The target was a thioredoxin family protein from Alkalibacillus.

Target sequence: MSQTETLQSIEEVRAFVAENDHALLFISSQGCSVCSALWPRIQDELETYDNIALGYVDVDEVKEVSGEYLVFTAPITLVFQNQKEVMREDRFIRIEAFSEKMDLMLT

Starting antibody Fv, numbered sequentially along each chain: VH: DVQLKQSGPGLVQPSQSLSITCTVSGFSLSEHRIHWVRQSPGKGLEWLGVILINGNTRYNAAFISRLTISKDNSKSQVFFKMNSLQANDTGIYYCGRLGGYDGMDYWGQGTSVTVSS VL: DIQMTQTTSSLSASLGDRVTISCRASQDIIDNLNWYQQKPDGTVKLLIYYTDNLYSGVPSRFSGSGSGTDYSLTISNLEQEDIATYFCQQDFSRRKTFGGGTKLEIK

Predicted starting complex, target first:
Amino acid sequence: MSQTETLQSIEEVRAFVAENDHALLFISSQGCSVCSALWPRIQDELETYDNIALGYVDVDEVKEVSGEYLVFTAPITLVFQNQKEVMREDRFIRIEAFSEKMDLMLT
Amino acid sequence: DVQLKQSGPGLVQPSQSLSITCTVSGFSLSEHRIHWVRQSPGKGLEWLGVILINGNTRYNAAFISRLTISKDNSKSQVFFKMNSLQANDTGIYYCGRLGGYDGMDYWGQGTSVTVSS
Amino acid sequence: DIQMTQTTSSLSASLGDRVTISCRASQDIIDNLNWYQQKPDGTVKLLIYYTDNLYSGVPSRFSGSGSGTDYSLTISNLEQEDIATYFCQQDFSRRKTFGGGTKLEIK
């Protein structure tokens, strides 16, 4: 089971990325219907992996994320491997292709 | 170059098991998932399940109690087994590859299965 | 489960015509929609992936469009080889679902 955290400060976001060998950040905003549909689907796709941590960030609550991670739209999904960003997907994420890439990375 | 070739019986008695082997070439099962889909009279195309790169499976809930998908990467083979077949399981069963696209870009030739009443 | 509806089960058209096949999802699938062609001999081919991306080797007379819950496949300049059944399929959810198909005939 992947572990899910809601991150409420830039310090928590930095620690989350630093402390996990595989980390996914889902960056949402308030009133984003695509975000509301997409986040549960990403969690569902990754629930079977034990080696990735999932973090949720509301950019309206943690505004520093925009500048630090170069996030200018929502939703944005960032994947980190050993603290390095290796994948970045916007609202036009191709779910099955994304899932297959994650399967390859985490296997 | 990419091919998926299917084998297995075409006529099955009620309550018996269906076994299909999907042998792949031109790509590796360590890099691609294999999906299974059937087409039946009256219900059209139905997704049955998938075997992931790591060997885990996901099944359509309607079939989970009687469907097993497995693979042997070294033989380039994926194995489909469905138990307790009934007349409404008559149809054509396909394996297919998902290869970096959202859709199944290569399909096997299909295995026609008839469950005699 | 996400239901996919193709309300037109059969369609007759003349060579050279432009035809449009519709597909509706029971919920927003965020462009995760594919189109397949099944020939009378049972052969199935991918035509369009992710709403409007033409698969390699597919003639440019095929095109896809749509968003949200409503999607379409358009065939311009209909040819004899286009006699087939056309299926939409969503892959937004873990369980993939197909439309009932639209059989295209030449009158």
């Amino acid at each position: 089971m992947s572990q899910t955290e809601t991150l409420q400060s830039i310090e928590e976001v930095r620690a989350f990325v630093a402390e996990n060998d595989h980390a996914l950040l889902f960056i949402s905003s308030q009133g984003c219907s695509v975000c509301s549909a997409l986040w549960p689907r990403i969690q569902d796709e990754l629930e079977t992996y034990d080696n990735i941590a999932l973090g949720y960030v509301d950019v309206d609550e943690v505004k520093e994320v925009s500048g630090e991670y170069l996030v200018f739209t929502a939703p944005i999904t960032l994947v980190f491997q050993n603290q390095k960003e290796v994948m970045r997907e916007d609202r036009f994420i191709r779910i099955e292709a994304f899932s297959e890439k994650m399967d390859l990375m985490l296997t | 170059d990419v091919q998926l070739k299917q084998s297995g019986p075409g006529l099955v008695q009620p309550s018996q098991s269906l076994s299909i082997t999907c042998t792949v070439s031109g790509f590796s099962l360590s890099e691609h998932r294999i999906h299974w889909v059937r087409q039946s009279p009256g219900k059209g195309l139905e997704w049955l399940g998938v075997i992931l790169i790591n060997g885990n499976t996901r099944y359509n809930a309607a079939f989970i109690s009687r469907l097993t998908i497995s693979k042997d990467n070294s033989k380039s083979q994926v194995f489909f087994k469905m138990n307790s077949l009934q007349a409404n399981d008559t149809g054509i069963y396909y394996c297919g590859r998902l290869g970096g696209y959202d859709g199944m870009d290569y399909w096997g030739q299909g295995t026609s299965v008839t469950v005699s009443s | 489960d996400i239901q996919m509806t193709q309300t037109t089960s059969s369609l007759s058209a003349s060579l050279g015509d432009r035809v449009t096949i519709s597909c509706r999802a029971s919920q927003d699938i965020i462009d995760n929609l594919n189109w397949y062609q099944q020939k009378p001999d049972g052969t199935v081919k991918l035509l369009i992936y992710y709403t409007d991306n033409l698969y390699s080797g597919v003639p440019s007379r095929f095109s896809g469009s749509g968003s949200g819950t409503d999607y379409s496949l358009t065939i311009s300049n209909l040819e004899q080889e286009d006699i087939a059944t056309y299926f939409c399929q969503q892959d937004f959810s873990r369980r993939k679902t197909f439309g009932g198909g639209t059989k295209l005939e030449i009158k």

All structures and binding effects described here were computed, and none was measured.

## Heavy-chain D102N

Heavy-chain D102, in CDR-H3, lay against target R94. The mutant scored level with the starting design, which remained the reference. Asparagine kept the contact and added a hydrogen bond to the target A97 backbone, so a negative charge seemed unnecessary here.

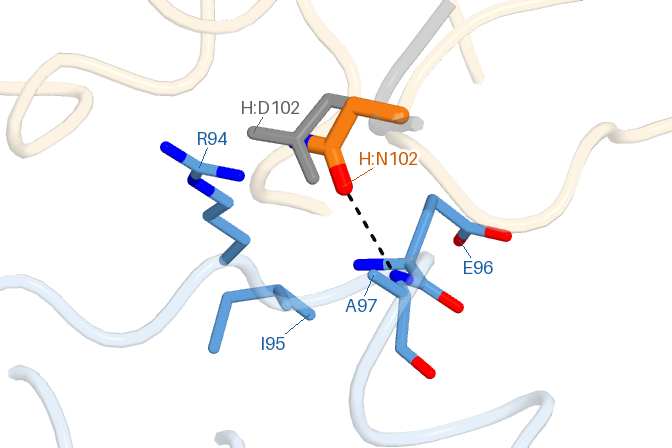
Heavy-chain D102N, with the old side chain gray, the new one orange, and target R94, I95, E96 and A97 blue. The close-ups each come from a single predicted structure, whose polar contacts are dashed; some don't hold up in repeat predictions, and the text doesn't count them.

## Light-chain F92Y and S93I

In CDR-L3, light-chain F92 rested on target A37, R41 and I95 and hydrogen-bonded to R41 through its backbone, while neighboring S93 only grazed R41. The pair was predicted to be severely damaging and was dropped. The mutant could not be placed reliably on the target, leaving the cause unclear.

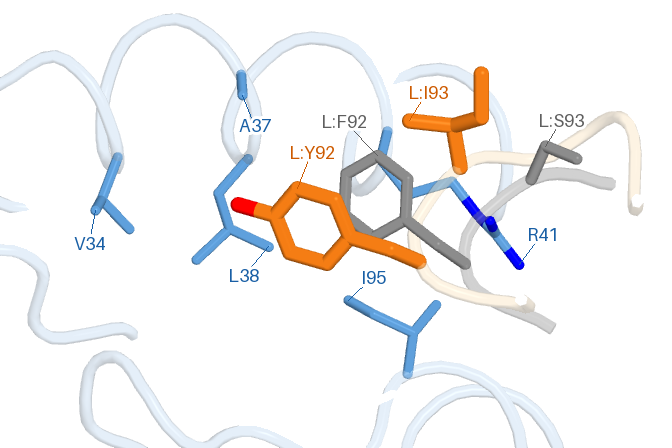
Light-chain F92Y and S93I with target A37, L38, R41 and I95.

## Light-chain K96N

Light-chain K96, in CDR-L3, formed a salt bridge with target E96, despite sitting near the target's positive R41. The mutant scored far below the reference. Asparagine hardly reached E96, and heavy-chain R33 lost contacts with target S99 and E100. Lysine's length and charge probably anchored this region.

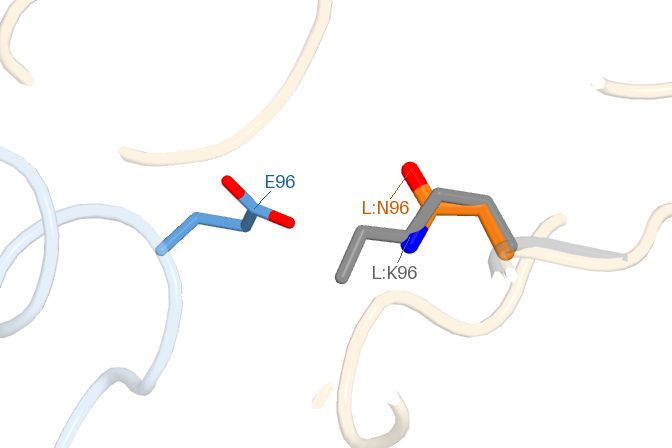
Light-chain K96N with target E96.

## Heavy-chain G99D and light-chain F92W

Heavy-chain G99, in CDR-H3, brushed target E100, and light-chain F92 covered target A37, R41 and I95. The mutations were predicted to be tolerated but were not kept. Aspartate sat near the like-charged E100, tryptophan retained R41 and I95, and heavy-chain Y101 picked up target R94, A97 and K101. These additions may have offset the repulsion and the contacts lost elsewhere.

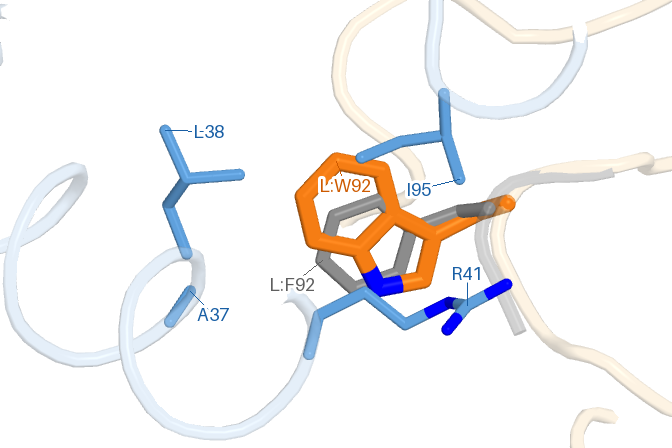
Light-chain F92W with target A37, L38, R41 and I95.

## Light-chain Y50L and F92W

Light-chain Y50, in CDR-L2, lay against target F92 and R94 and hydrogen-bonded to the target F92 backbone. With Y50L alongside light-chain F92W, the modelled interaction got weaker. Leucine kept only R94, and tryptophan's packing shifted to target A37 and L38. Since F92W had been tolerated in another pairing, losing the tyrosine was the likelier cause, though it was not isolated.

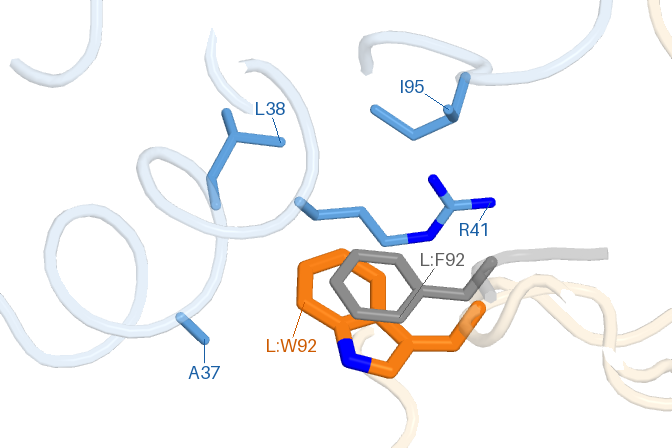
Light-chain F92W beside target A37, L38, R41 and I95.

## Heavy-chain R33E and H35Y

In CDR-H1, heavy-chain R33 made salt bridges with target E96 and D103 and hydrogen bonds with S99 and E100. Heavy-chain H35 just reached E96. The predicted loss was large, and no dependable binding pose emerged. A glutamate would plausibly be repelled by this acidic helix, although the bulkier tyrosine may have contributed.

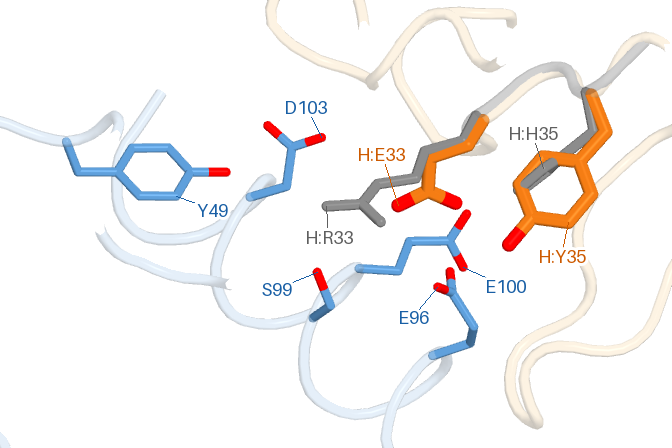
Heavy-chain R33E and H35Y laid onto the earlier design's pose, with target E96, S99, E100 and D103.

## Heavy-chain E31Q

Heavy-chain E31, in CDR-H1, had only glancing contact with target E100 and L104. The mutant scored about the same as the reference and was set aside. Glutamine was equally peripheral, suggesting that this charge mattered little.

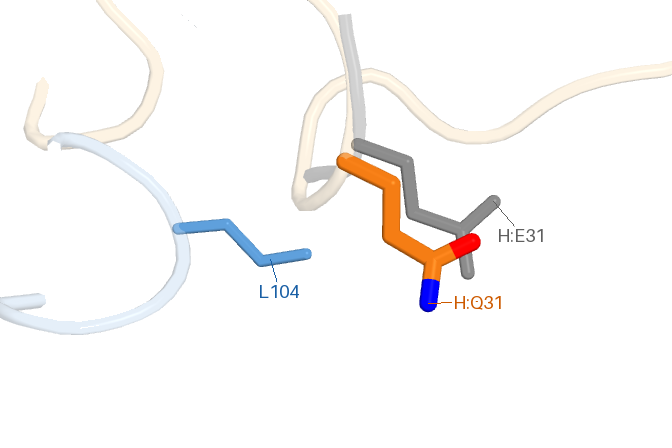
Heavy-chain E31Q with target L104.

## Heavy-chain E31D and light-chain Y50D

Heavy-chain E31 skimmed target E100 and L104, while light-chain Y50 engaged target F92 and R94. This mutant was inferior by the score. Heavy-chain D31 stayed peripheral. Light-chain D50 gained a salt bridge to target R94 but gave up target F92, and light-chain N32 lost its hold on target I95. The new charge pair apparently could not cover those losses.

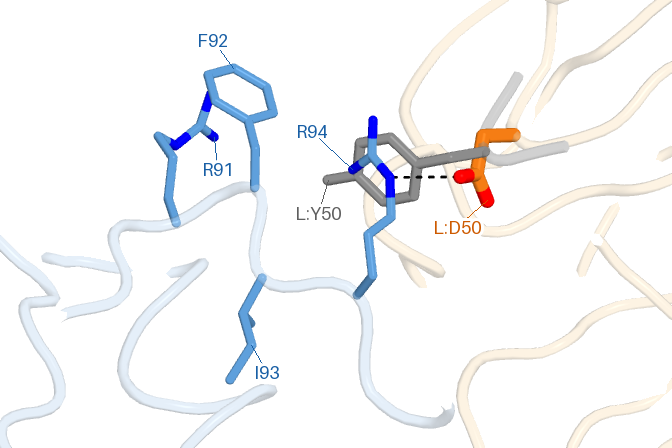
Light-chain Y50D with target R91, F92, I93 and R94.

## Heavy-chain I53Y and light-chain Y50R

Heavy-chain I53, in CDR-H2, nestled against target D103, L104 and T107, and light-chain Y50 against target F92 and R94. The result was a predicted loss. The new tyrosine moved to target E100. The arginine hydrogen-bonded to the target F92 and I93 backbones but brought positive charge near R94. Either the lost packing or that repulsion could have been responsible.

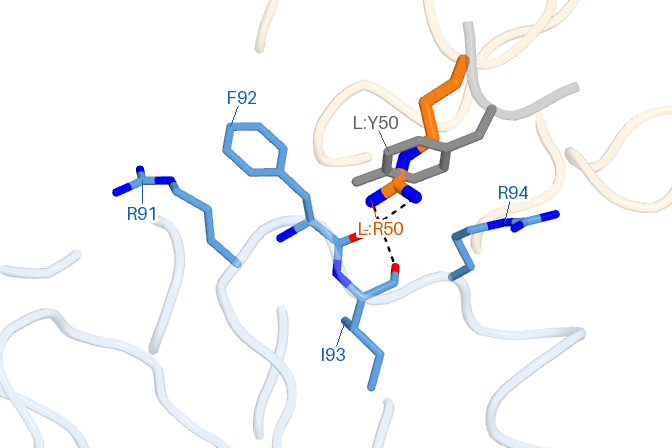
Light-chain Y50R with target R91, F92, I93 and R94.

## Heavy-chain L52Y and light-chain R94S

Heavy-chain L52, in CDR-H2, scarcely met target Y49 and D103, while light-chain R94, in CDR-L3, made salt bridges with target D44 and E47. The mutant scored above the reference and replaced it, so both mutations were carried forward.

Tyrosine hydrogen-bonded to target E45 and leaned on D103. Serine gave up the salt bridges, but heavy-chain R58 switched from target E45 to D44. The tyrosine may have filled unused space while R58 took over the vacated acid, though neither mutation was tested alone.

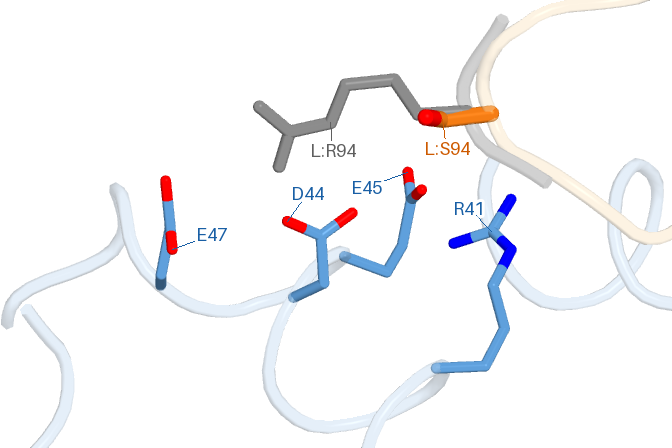
Light-chain R94S with target R41, D44, E45 and E47.

## Heavy-chain R33Y and I53Y

In the new reference, heavy-chain R33 paired with target E45, E96 and D103, and heavy-chain I53 touched target D103 and L104. The modelled interaction became much weaker, with no trustworthy pose. Both mutants lacking R33 had fared very poorly, pointing to a need for its positive charge, although each carried a second mutation.

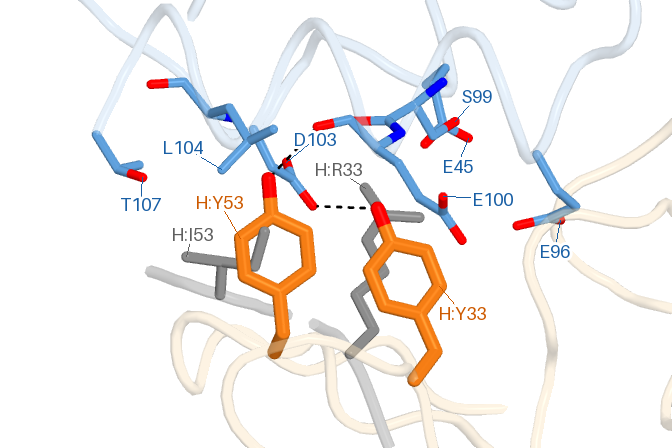
Heavy-chain R33Y and I53Y with target E45, E96, D103 and L104.

## Light-chain Y50M and K96N

Light-chain Y50 hydrogen-bonded to the target F92 backbone, and light-chain K96 paired with target E96. Replacing both was predicted to be damaging. Methionine preserved packing against target F92 and R94 without the hydrogen bond, and asparagine again lost the salt bridge. Given its earlier result, K96N could have accounted for the drop.

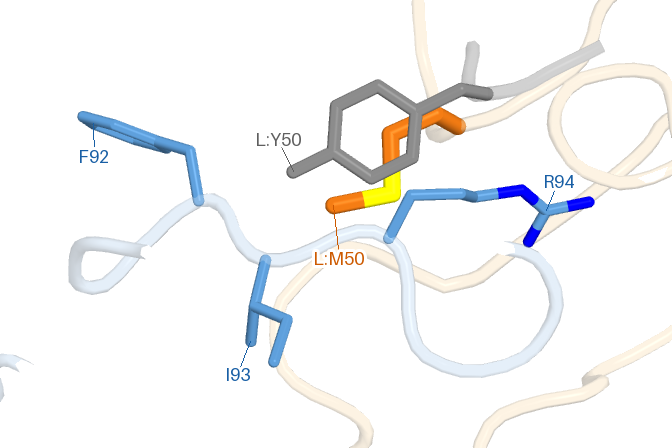
Light-chain Y50M with target F92, I93 and R94.

## Heavy-chain D102S and light-chain Y50D

Heavy-chain D102 now touched target R94 and hydrogen-bonded to the A97 backbone, while light-chain Y50 still met target F92 and R94. There was no clear predicted gain or loss, and the reference stood.

Serine made only faint contact, and light-chain D50 formed a salt bridge with target R94. Unlike in the earlier Y50D mutant, light-chain N32 kept its contacts. That may explain the milder result, but the background and partner mutation also differed.

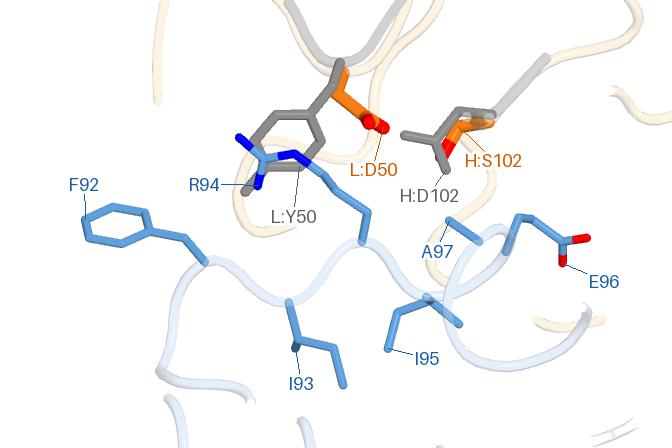
Light-chain Y50D and heavy-chain D102S with target F92, R94, E96 and A97.

## Heavy-chain N56L and light-chain S94D

Heavy-chain N56, in CDR-H2, grazed target T48, and light-chain S94 lightly touched target R41 and D44. The mutant scored below the reference. Leucine settled against T48, but aspartate landed near target E45, where repulsion probably outweighed the added packing.

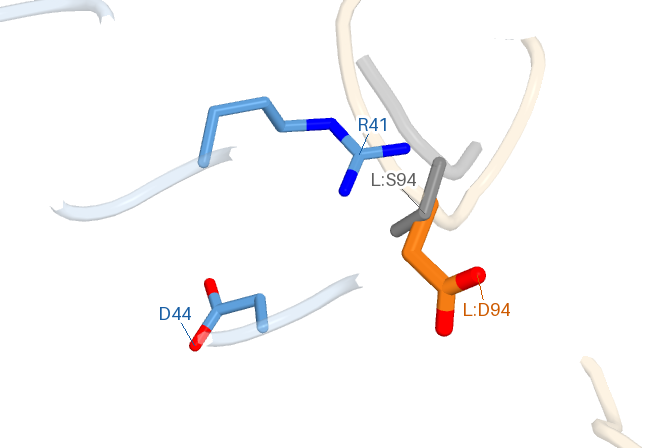
Light-chain S94D with target R41 and D44.

## Heavy-chain Y52W and light-chain N32G

Heavy-chain Y52 hydrogen-bonded to target E45, while light-chain N32, in CDR-L1, lay against target I95 and bonded to its backbone. The pair brought a predicted loss. Tryptophan spread over target E45, Y49 and D103 without the hydrogen bond, and glycine made no lasting contact. Extra bulk seemingly could not replace the lost polar interactions.

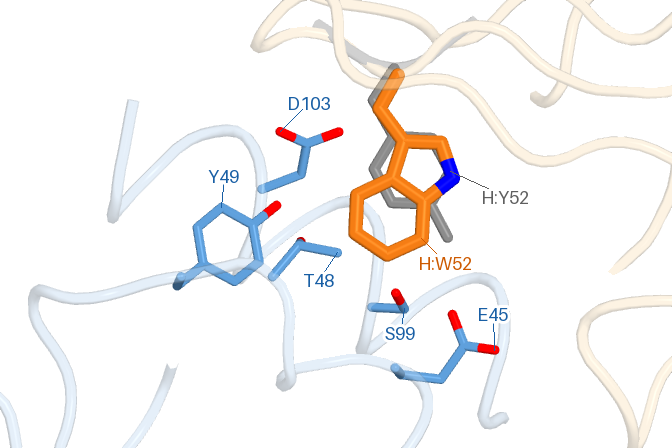
Heavy-chain Y52W with target E45, Y49 and D103.

## Heavy-chain M104A and light-chain D31Y

Heavy-chain M104, in CDR-H3, had no consistent target contact, and light-chain D31, in CDR-L1, only brushed target F92. This mutant was superior by the score and became the reference. Tyrosine packed against target F92, plausibly suiting that aromatic ring better than a carboxylate had. Alanine stayed off the target, but an indirect contribution could not be excluded.

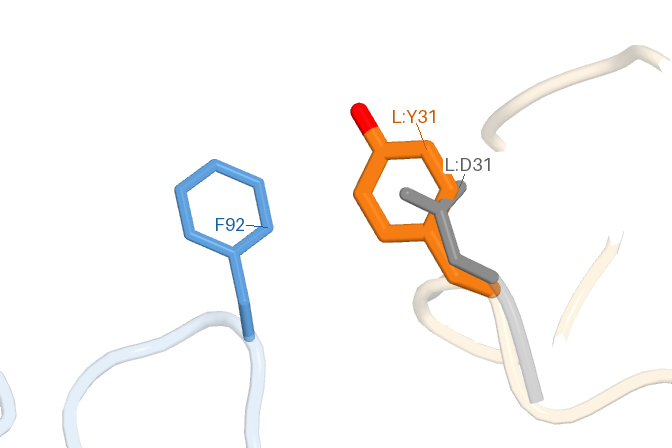
Light-chain D31Y with target F92.

## Heavy-chain G99P

Heavy-chain G99 made only marginal contact with target E100. Proline was predicted to be advantageous and was kept. It merely skimmed target R94, E96 and A97, so direct contacts did not explain the gain. Its rigid backbone may have held CDR-H3 in a suitable shape.

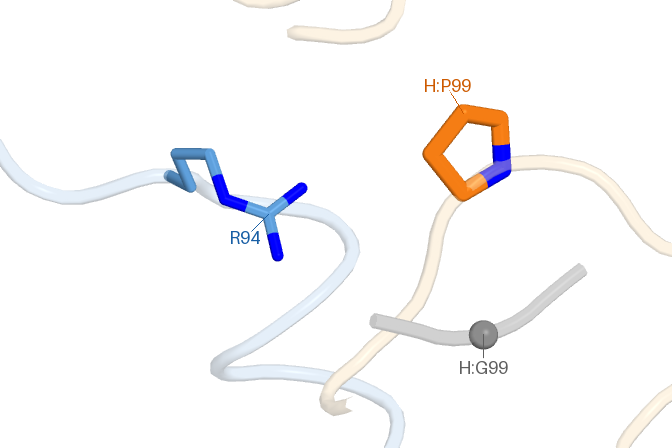
Heavy-chain G99P with target R94, the old binder laid onto the new pose.

## The resulting design

The best design carried heavy-chain L52Y, G99P and M104A with light-chain D31Y and R94S. It scored far above the start, and its interface was predicted with confidence.

Final sequence: VH: DVQLKQSGPGLVQPSQSLSITCTVSGFSLSEHRIHWVRQSPGKGLEWLGVIYINGNTRYNAAFISRLTISKDNSKSQVFFKMNSLQANDTGIYYCGRLPGYDGADYWGQGTSVTVSS VL: DIQMTQTTSSLSASLGDRVTISCRASQDIIYNLNWYQQKPDGTVKLLIYYTDNLYSGVPSRFSGSGSGTDYSLTISNLEQEDIATYFCQQDFSSRKTFGGGTKLEIK

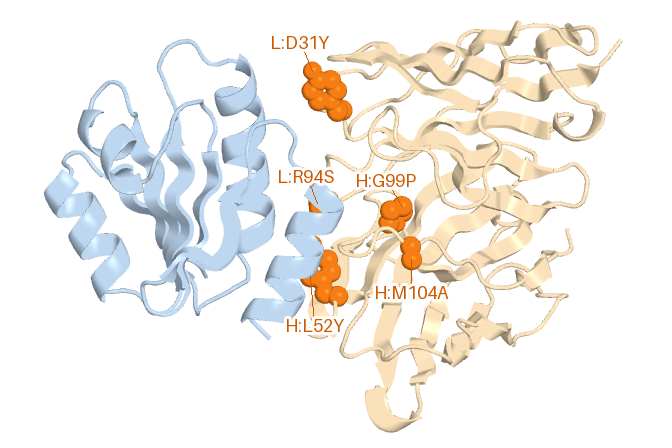
The final complex, with the target pale blue, the binder pale orange and the side chains that differ from the start as orange spheres.

The predictions favored long, positive side chains facing the target's acids: heavy-chain R33 against E45, E96 and D103, and light-chain K96 against E96, with heavy-chain R58 also pairing with target D44. They favored a tyrosine at heavy-chain 52, bonded to target E45, together with a small, neutral serine at light-chain 94.

Along the target's F92 to I95 stretch, the preferred design combined aromatic packing from light-chain Y31, Y50 and F92 with hydrogen bonds from light-chain N32 and Y50 to the target backbone. Hydrophobic heavy-chain I53 covered target L104 and T107, and proline was preferred over glycine at heavy-chain 99.

The clearest thing to avoid was removing the positive charge at light-chain 96. On the evidence of paired mutations, the predictions also disfavored replacing heavy-chain R33, placing an acid at light-chain 94, combining light-chain F92Y with S93I, and trading hydrogen bonds for packing alone.